# Side-chain swaps in a minibinder against a phage Glyco_tranf_GTA_type domain protein

The target is a Glyco_tranf_GTA_type domain containing protein from an uncultured Caudovirales phage.

Target sequence: MSKVLLIVPTRGRPEKAQEFYDAFKDNSPLTDLVFGLDDDDVEYPRIPGVMYEVNPRAMMNGTLNLIAKKYADQYDYIAFMGDDHRIRTPEWDIRLTEAIKGISHGIAYGNDLLQGENLPTAVLINTSIVRRLGFMAPPAMKHLYLDNFWRDMGKAIGSLRYLDDVIIEHMHYLNGKAEEDAGYQEVNSSAIAMHDYNAYQNYVTHNFEIDKAKLS

Starting binder sequence: MSEEIRELRATFERAKRIVEEEGGLEALREGLRLLRAEVARNPDADEEYMRRYFSLKRRLRDIYAEVMEARR

A model of the two together, with the target as the first chain:
Amino acid sequence: MSKVLLIVPTRGRPEKAQEFYDAFKDNSPLTDLVFGLDDDDVEYPRIPGVMYEVNPRAMMNGTLNLIAKKYADQYDYIAFMGDDHRIRTPEWDIRLTEAIKGISHGIAYGNDLLQGENLPTAVLINTSIVRRLGFMAPPAMKHLYLDNFWRDMGKAIGSLRYLDDVIIEHMHYLNGKAEEDAGYQEVNSSAIAMHDYNAYQNYVTHNFEIDKAKLS
Amino acid sequence: MSEEIRELRATFERAKRIVEEEGGLEALREGLRLLRAEVARNPDADEEYMRRYFSLKRRLRDIYAEVMEARR
Repeated sequence: MSKVLLIVPTRGRPEKAQEFYDAFKDNSPLTDLVFGLDDDDVEYPRIPGVMYEVNPRAMMNGTLNLIAKKYADQYDYIAFMGDDHRIRTPEWDIRLTEAIKGISHGIAYGNDLLQGENLPTAVLINTSIVRRLGFMAPPAMKHLYLDNFWRDMGKAIGSLRYLDDVIIEHMHYLNGKAEEDAGYQEVNSSAIAMHDYNAYQNYVTHNFEIDKAKLS
Repeated sequence: MSEEIRELRATFERAKRIVEEEGGLEALREGLRLLRAEVARNPDADEEYMRRYFSLKRRLRDIYAEVMEARR
């Protein structure tokens, strides 16, 4: 049957990882959870029944891609959420996989109560995308614009599916749902934001159409 | 076979019976809950135990799918 791997990169926030798990555990019948940890980070208490992948620091996207590639032949779907997402809708994984059932290289997402349909800030994709492209999101970005990639590629290949009633809430400090911490400050720095903006613009200019063709 | 693995397999057999007899998503959710509760009783689980746990979860999902297909 359909198998989902949910990859959650996390750094410096073991309490948020625990809160993530508490929202995940009873809502996710198709899904195995893996936390992606950095080997130079604080110790994370291990939650029974959860997978952990510890790697040298590679930023959020680097960690995501390492784990997605490692498991690409073992799961039918790969999902991504931040440790600041909270699954609210029971069986979200059944709902999203059903939305792209029978679609080659499908990309599905729910409503994060912040960006909604505008951006797939939490996403589920056919693992075929990872097998064809060699990544879940273009490795040039470190942290930002991954959701822009999933939206833009999904639209371009006609495989993007949004379910407004599947709630995967984004607990962001800018909408009053979380406090700003060092992780948010690092990601929101103008240097990282500028780097990732330029990286995505360069990807769109030089690589997007090549990768789109691999998915056609 | 360790006592922990025997207990895990026994819990899997209970979960399997629930899914086969009742069918439907509630049965799958309950079976998965039993397995999750069992792994929580073994906080010092080694690699072999965890491999078995994830394998048995997969088997339970496959049994669910077979039951649902047979009911179609």

All structures and binding outcomes here come from computation, and none from experiment.

1. The first mutant of the starting binder, the initial reference, is R36I/F54R/D62L. R36 in helix 2 contacts target K25 and forms a salt bridge with target D26. In helix 3, F54 rests against target D32 and M51, and D62 hydrogen-bonds to the target M1 backbone. Predicted affinity decreases sharply. No reliable complex emerges; losing both a charge pair and an aromatic contact may be responsible.

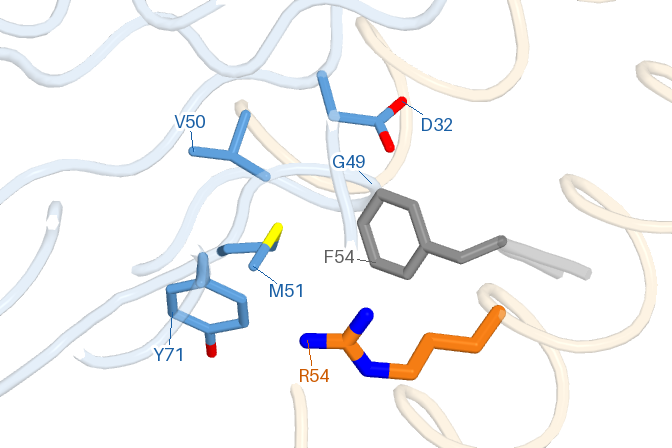
F54R overlaid on the reference pose near target D32 and M51, with the old side chain gray, the new one orange and target residues blue. Here and below, any dashes link polar atoms that lie close in one sampled model; the text follows the consensus of the predictions, so the two can differ.

2. A65F enlarges a helix 3 alanine that touches target M1. The mutant is predicted to bind more tightly and becomes the reference. F65 reaches target K3 and L30, while binder R58 picks up target M1. The ring probably covers nonpolar surface that a methyl group cannot reach.

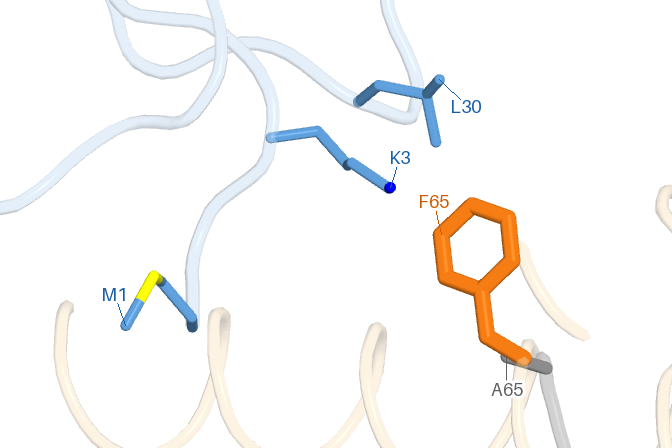
A65F with target M1, K3 and L30.

3. L25D replaces a helix 2 leucine lying against target P29, E91 and I94. This mutant ranks far worse. D25 only grazes target E91, and binder R58 loses target M1. Aspartate likely suits the site poorly because it removes nonpolar surface and brings a negative charge near another.

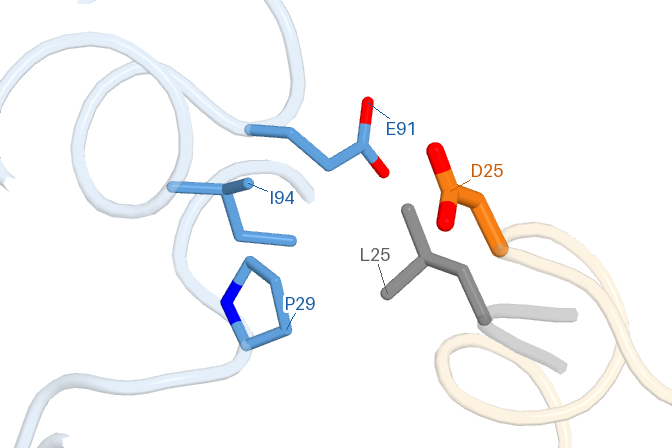
L25D with target P29, E91 and I94.

4. In R61G/D62E, the original R61 hydrogen-bonds to the backbone of target P29 and T31, touches target L30 and pairs with target D32; D62 just brushes target M1. Predicted affinity decreases. E62 packs against target M1 and binder K57 gains the target T31 backbone, but G61 makes no lasting contact and binder L25 loses target P29 and I94. Glycine may leave a gap and weaken helix 3.

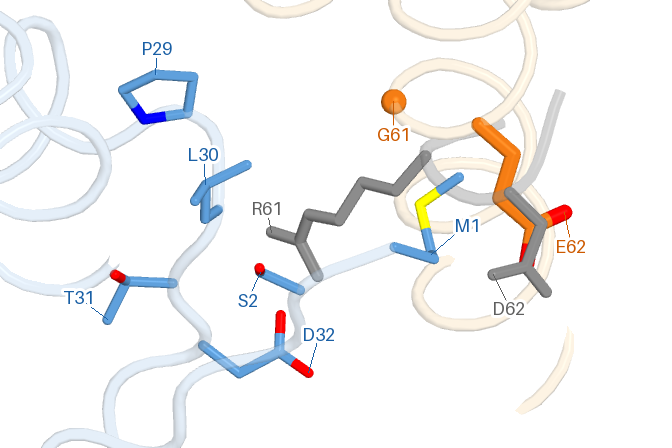
R61G/D62E with target M1 and P29 through D32.

5. E4R/V39R changes a helix 1 glutamate with no stable target contact and a helix 2 valine that sits against target P48 and G49. The mutant is predicted to bind far more weakly. Its placement is uncertain. A long, charged arginine may fit badly against that loop, though the swaps are not separated.

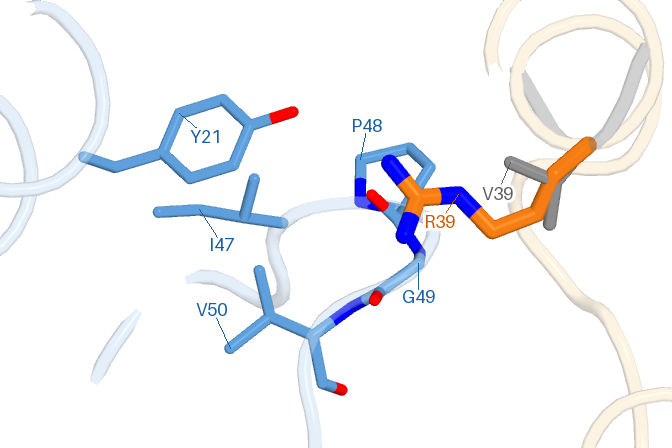
V39R overlaid on the reference pose near target P48 and G49.

6. K57E/R61F alters both helix 3 residues that form salt bridges with target D32. The result ranks far worse, without a dependable pose. Both positive partners are gone, and E57 would probably repel the target aspartate.

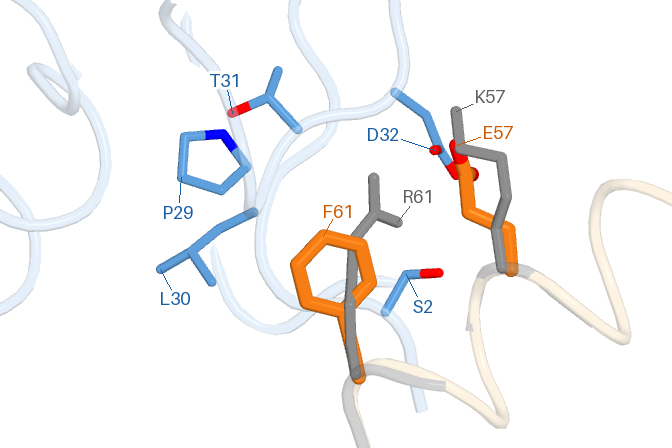
K57E/R61F overlaid on the reference pose near target L30, T31 and D32.

7. K57I/R61Q/F65R changes the same pair, along with the ring that contacts target K3 and L30. Predicted affinity decreases steeply. The model finds no convincing arrangement. Target D32 again loses both partners, and R65 could place a positive charge near target K3.

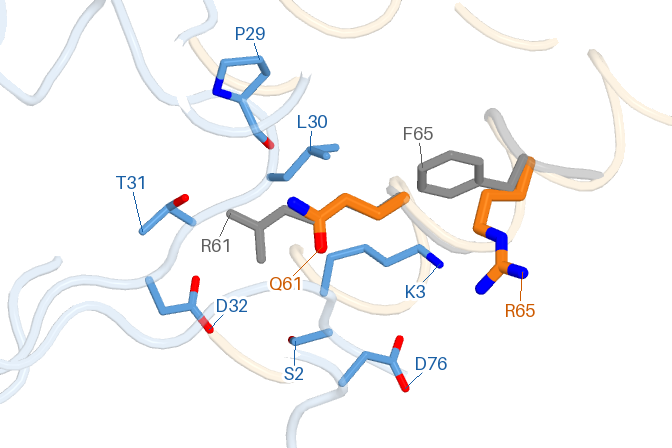
R61Q/F65R overlaid on the reference pose near target K3, L30 and D32.

8. L25F/K57V/F65L concerns the leucine on target P29, E91 and I94, the lysine paired with target D32, and the ring on target K3 and L30. The mutant is predicted to bind much more weakly. F25 misses target I94, V57 makes no steady contact, and L65 touches only target M1. Binder V39 and M50 also lose target G49, so the cost may be spread across the interface.

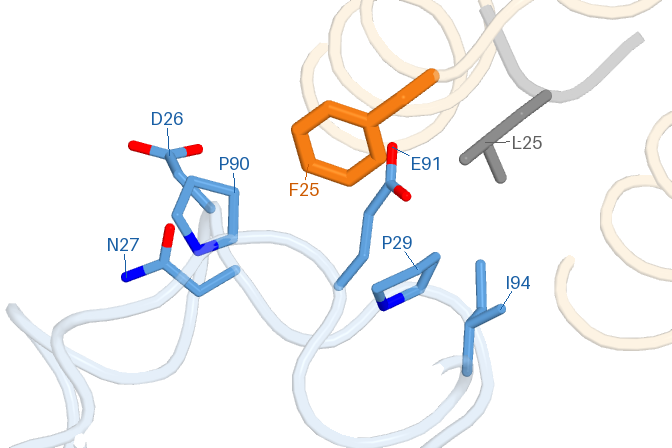
L25F with target P29, E91 and I94.

9. K57I on its own replaces the lysine that pairs with target D32. It ranks far worse. I57 scarcely reaches the aspartate, and binder M50 loses target G49. Since binder R61 is still present, the lysine's salt bridge appears important in its own right, which may partly explain mutants 6 to 8.

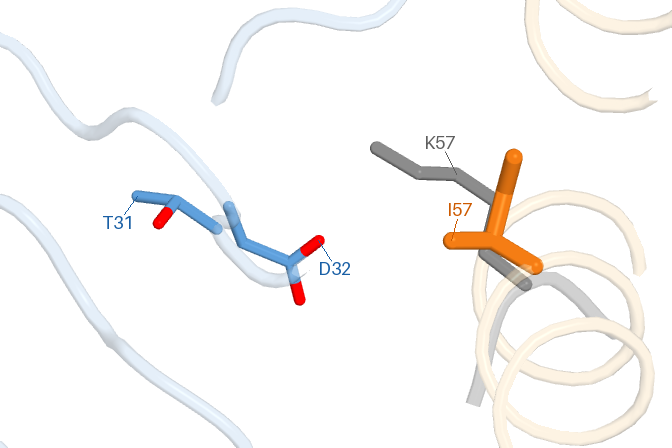
K57I with target T31 and D32.

10. A45G/R52E changes a loop alanine and a helix 3 arginine, neither in steady contact with the target. Predicted affinity increases, and both swaps enter the reference. The new residues also make no stable contact, although binder R29 now packs against target E91. The contacts do not clearly explain the gain.

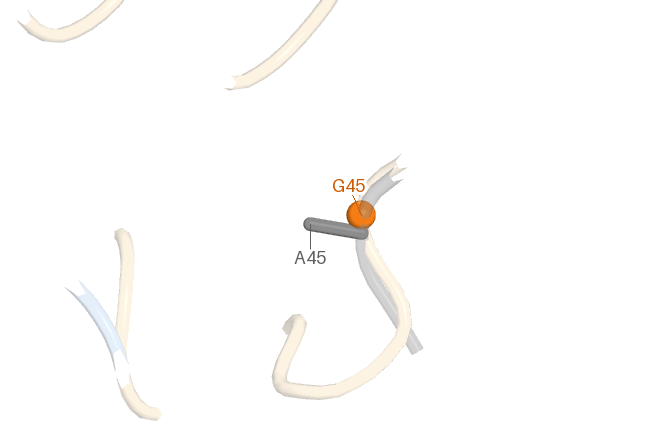
A45G, with no target residue close enough to be drawn.

11. R29H/M50E/R61L spans two helices. R29 in helix 2 pairs with target E91 and hydrogen-bonds to the target D26 backbone, M50 in helix 3 touches target G49, and R61 engages target P29 through D32. The mutant ranks better and is carried forward as the reference. H29 packs against target P29 and E91 and hydrogen-bonds to the latter, E50 makes no steady contact, and L61 keeps only target L30. Binder F54 gains target G49 and V50, and binder K57 gains the target T31 backbone. Binder L25 loses target P29, while binder R72 no longer sits near the like-charged target K101. Closer packing may offset the lost salt bridges, but no single swap can be credited.

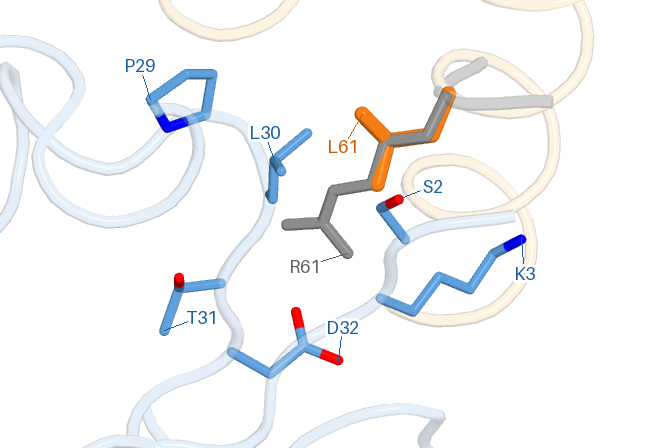
R61L with target P29, L30, T31 and D32.

12. L32K replaces a helix 2 leucine resting on target P29. Predicted affinity decreases greatly. K32 keeps that contact and adds hydrogen bonds to the backbone of target S28 and P29, and binder L25 regains target P29. However, binder K57, R58 and F65 lose target T31, Q74 and L30, respectively. The new bonds probably cannot repay the cost of burying a charge and disturbing helix 3.

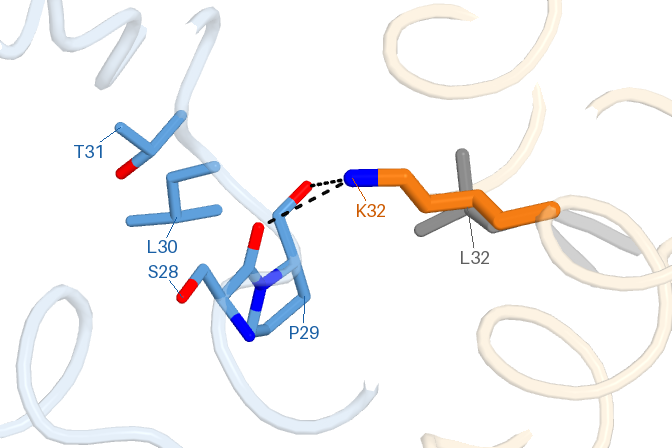
L32K with target S28 and P29.

13. In A40V/P43I/D62W, A40 in helix 2 and P43 in the following loop only graze target P48, while D62 now touches target M1 and pairs with target K3. The mutant is predicted to bind more weakly. V40 still barely reaches target P48, I43 packs against it, and W62 keeps target M1 without the salt bridge. Binder R36 stops packing on target K25, and binder R58 loses its bond to target Q74. These losses seem to outweigh the added bulk.

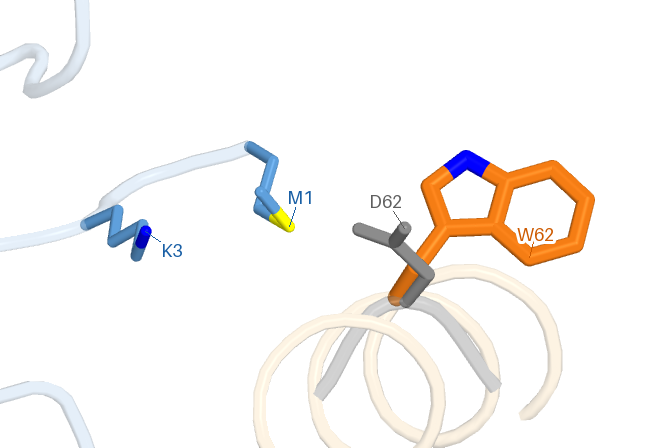
D62W with target M1 and K3.

14. R36N/F54L shortens the arginine on target K25 and D26 and the phenylalanine spanning target D32, G49, V50 and M51. It ranks far worse, and no trustworthy complex is obtained. Asparagine cannot form the salt bridge, and leucine probably covers less of the patch; either could contribute.

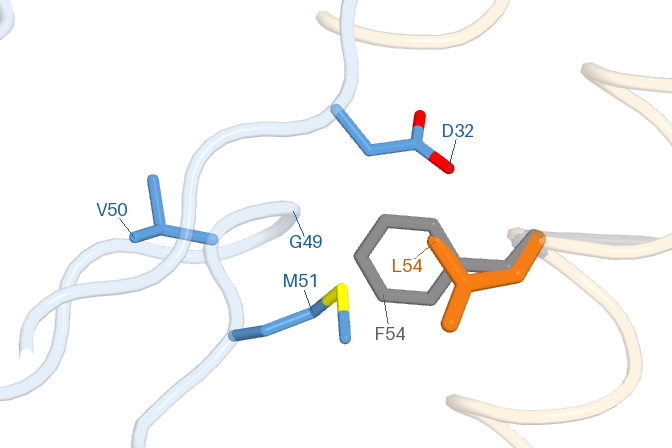
F54L overlaid on the reference pose near target D32, G49, V50 and M51.

15. K57R/R58A alters the lysine bound to target T31 and D32 and its neighbor, which lies against the like-charged target K3 and hydrogen-bonds to the target Q74 backbone. Predicted affinity decreases by a wide margin. The binding mode is unresolved. Arginine may not reproduce the lysine's geometry, or the R58 contacts may be worth more than any repulsion they bring.

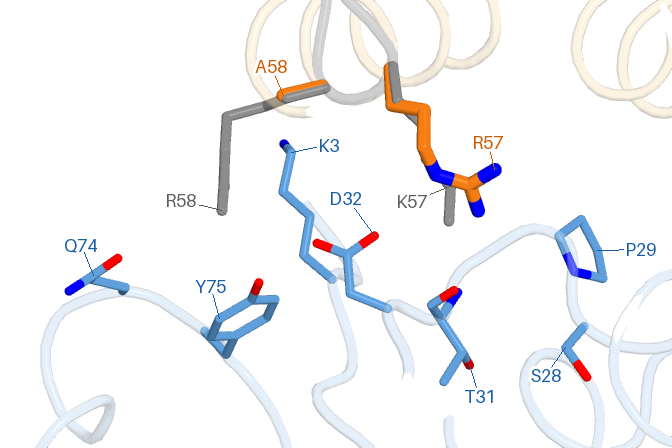
K57R/R58A overlaid on the reference pose near target K3, T31, D32 and Q74.

16. R36Y/L61F substitutes aromatic rings for the arginine on target K25 and D26 and the leucine on target L30. The mutant is predicted to bind far more weakly, with no well-defined pose. Tyrosine gives up the charge pair, and a rigid ring at 61 may crowd the target loop.

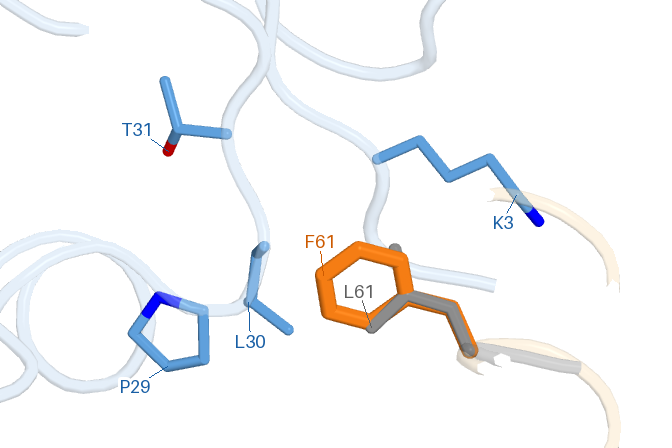
L61F overlaid on the reference pose near target P29, L30 and T31.

17. Y53T/F65Y changes two helix 3 rings, the first against target G49 and the second now against target M1 and L30. This mutant ranks far worse. It cannot be placed with confidence. Threonine may be too short to reach the glycine, or the added hydroxyl at 65 may suit its nonpolar surroundings poorly.

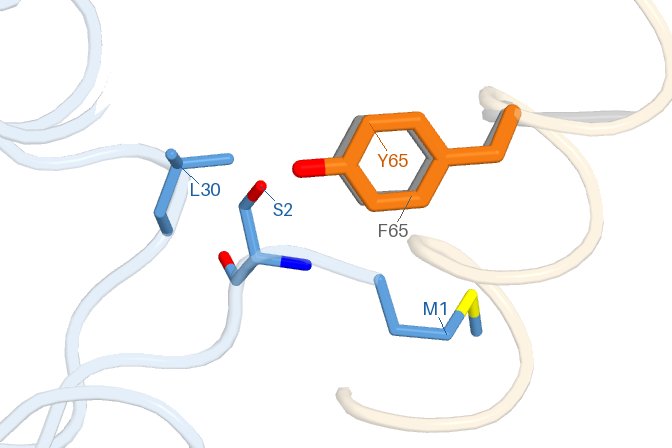
F65Y overlaid on the reference pose near target M1 and L30.

18. L25P/L61A replaces the leucine on target E91 and I94 and the leucine on target L30. Predicted affinity decreases strongly, and no credible pose remains. Both swaps reduce nonpolar bulk, and proline may also distort helix 2.

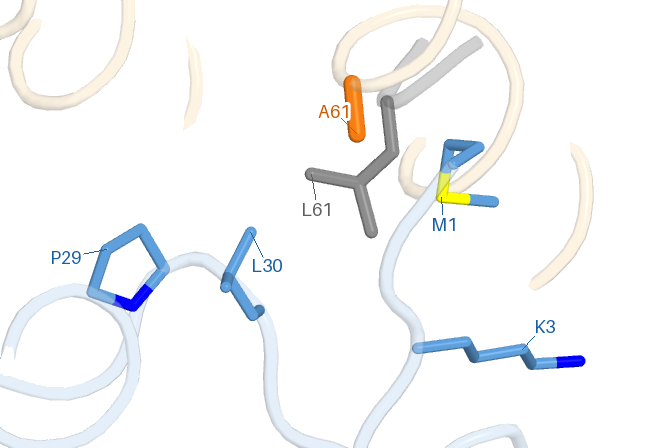
L61A with target M1, K3, P29 and L30.

The best design overall is mutant 11, which carries R29H/A45G/M50E/R52E/R61L/A65F and is predicted to bind far more tightly than the start, with a confidently modelled interface.

Final binder sequence: MSEEIRELRATFERAKRIVEEEGGLEALHEGLRLLRAEVARNPDGDEEYEREYFSLKRRLLDIYFEVMEARR

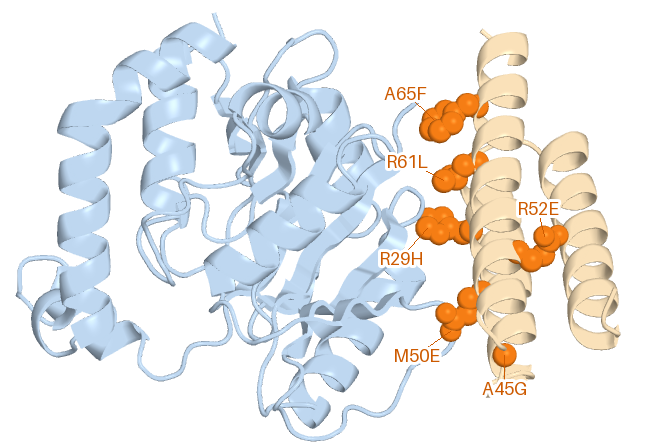
The final complex, with the target pale blue, the binder pale orange and side chains that differ from the start as orange spheres.

The predictions favor a binder that lays nonpolar side chains from helices 2 and 3 across the target's loops. Binder L28, H29 and L32 surround target P29, and binder L25 covers target E91 and I94. Binder L61 and F65 cover target L30, with the ring also reaching target M1. Binder V39, Y53 and F54 line the target stretch from P48 to M51.

The favored charges have specific partners: binder K57 with target D32 and, on less direct evidence, binder R36 with target D26 and binder D62 with target K3. Single swaps give the clearest predicted preferences, for lysine at 57, phenylalanine over alanine at 65, and leucine at 25 and 32. The computed results argue against placing charges at those two leucines, removing the lysine, or trading established packing for extra hydrogen bonds. More tentatively, since these swaps come only in combination, they disfavor shrinking the rings at 53 and 54, replacing R36, and putting very small or aromatic residues at 61.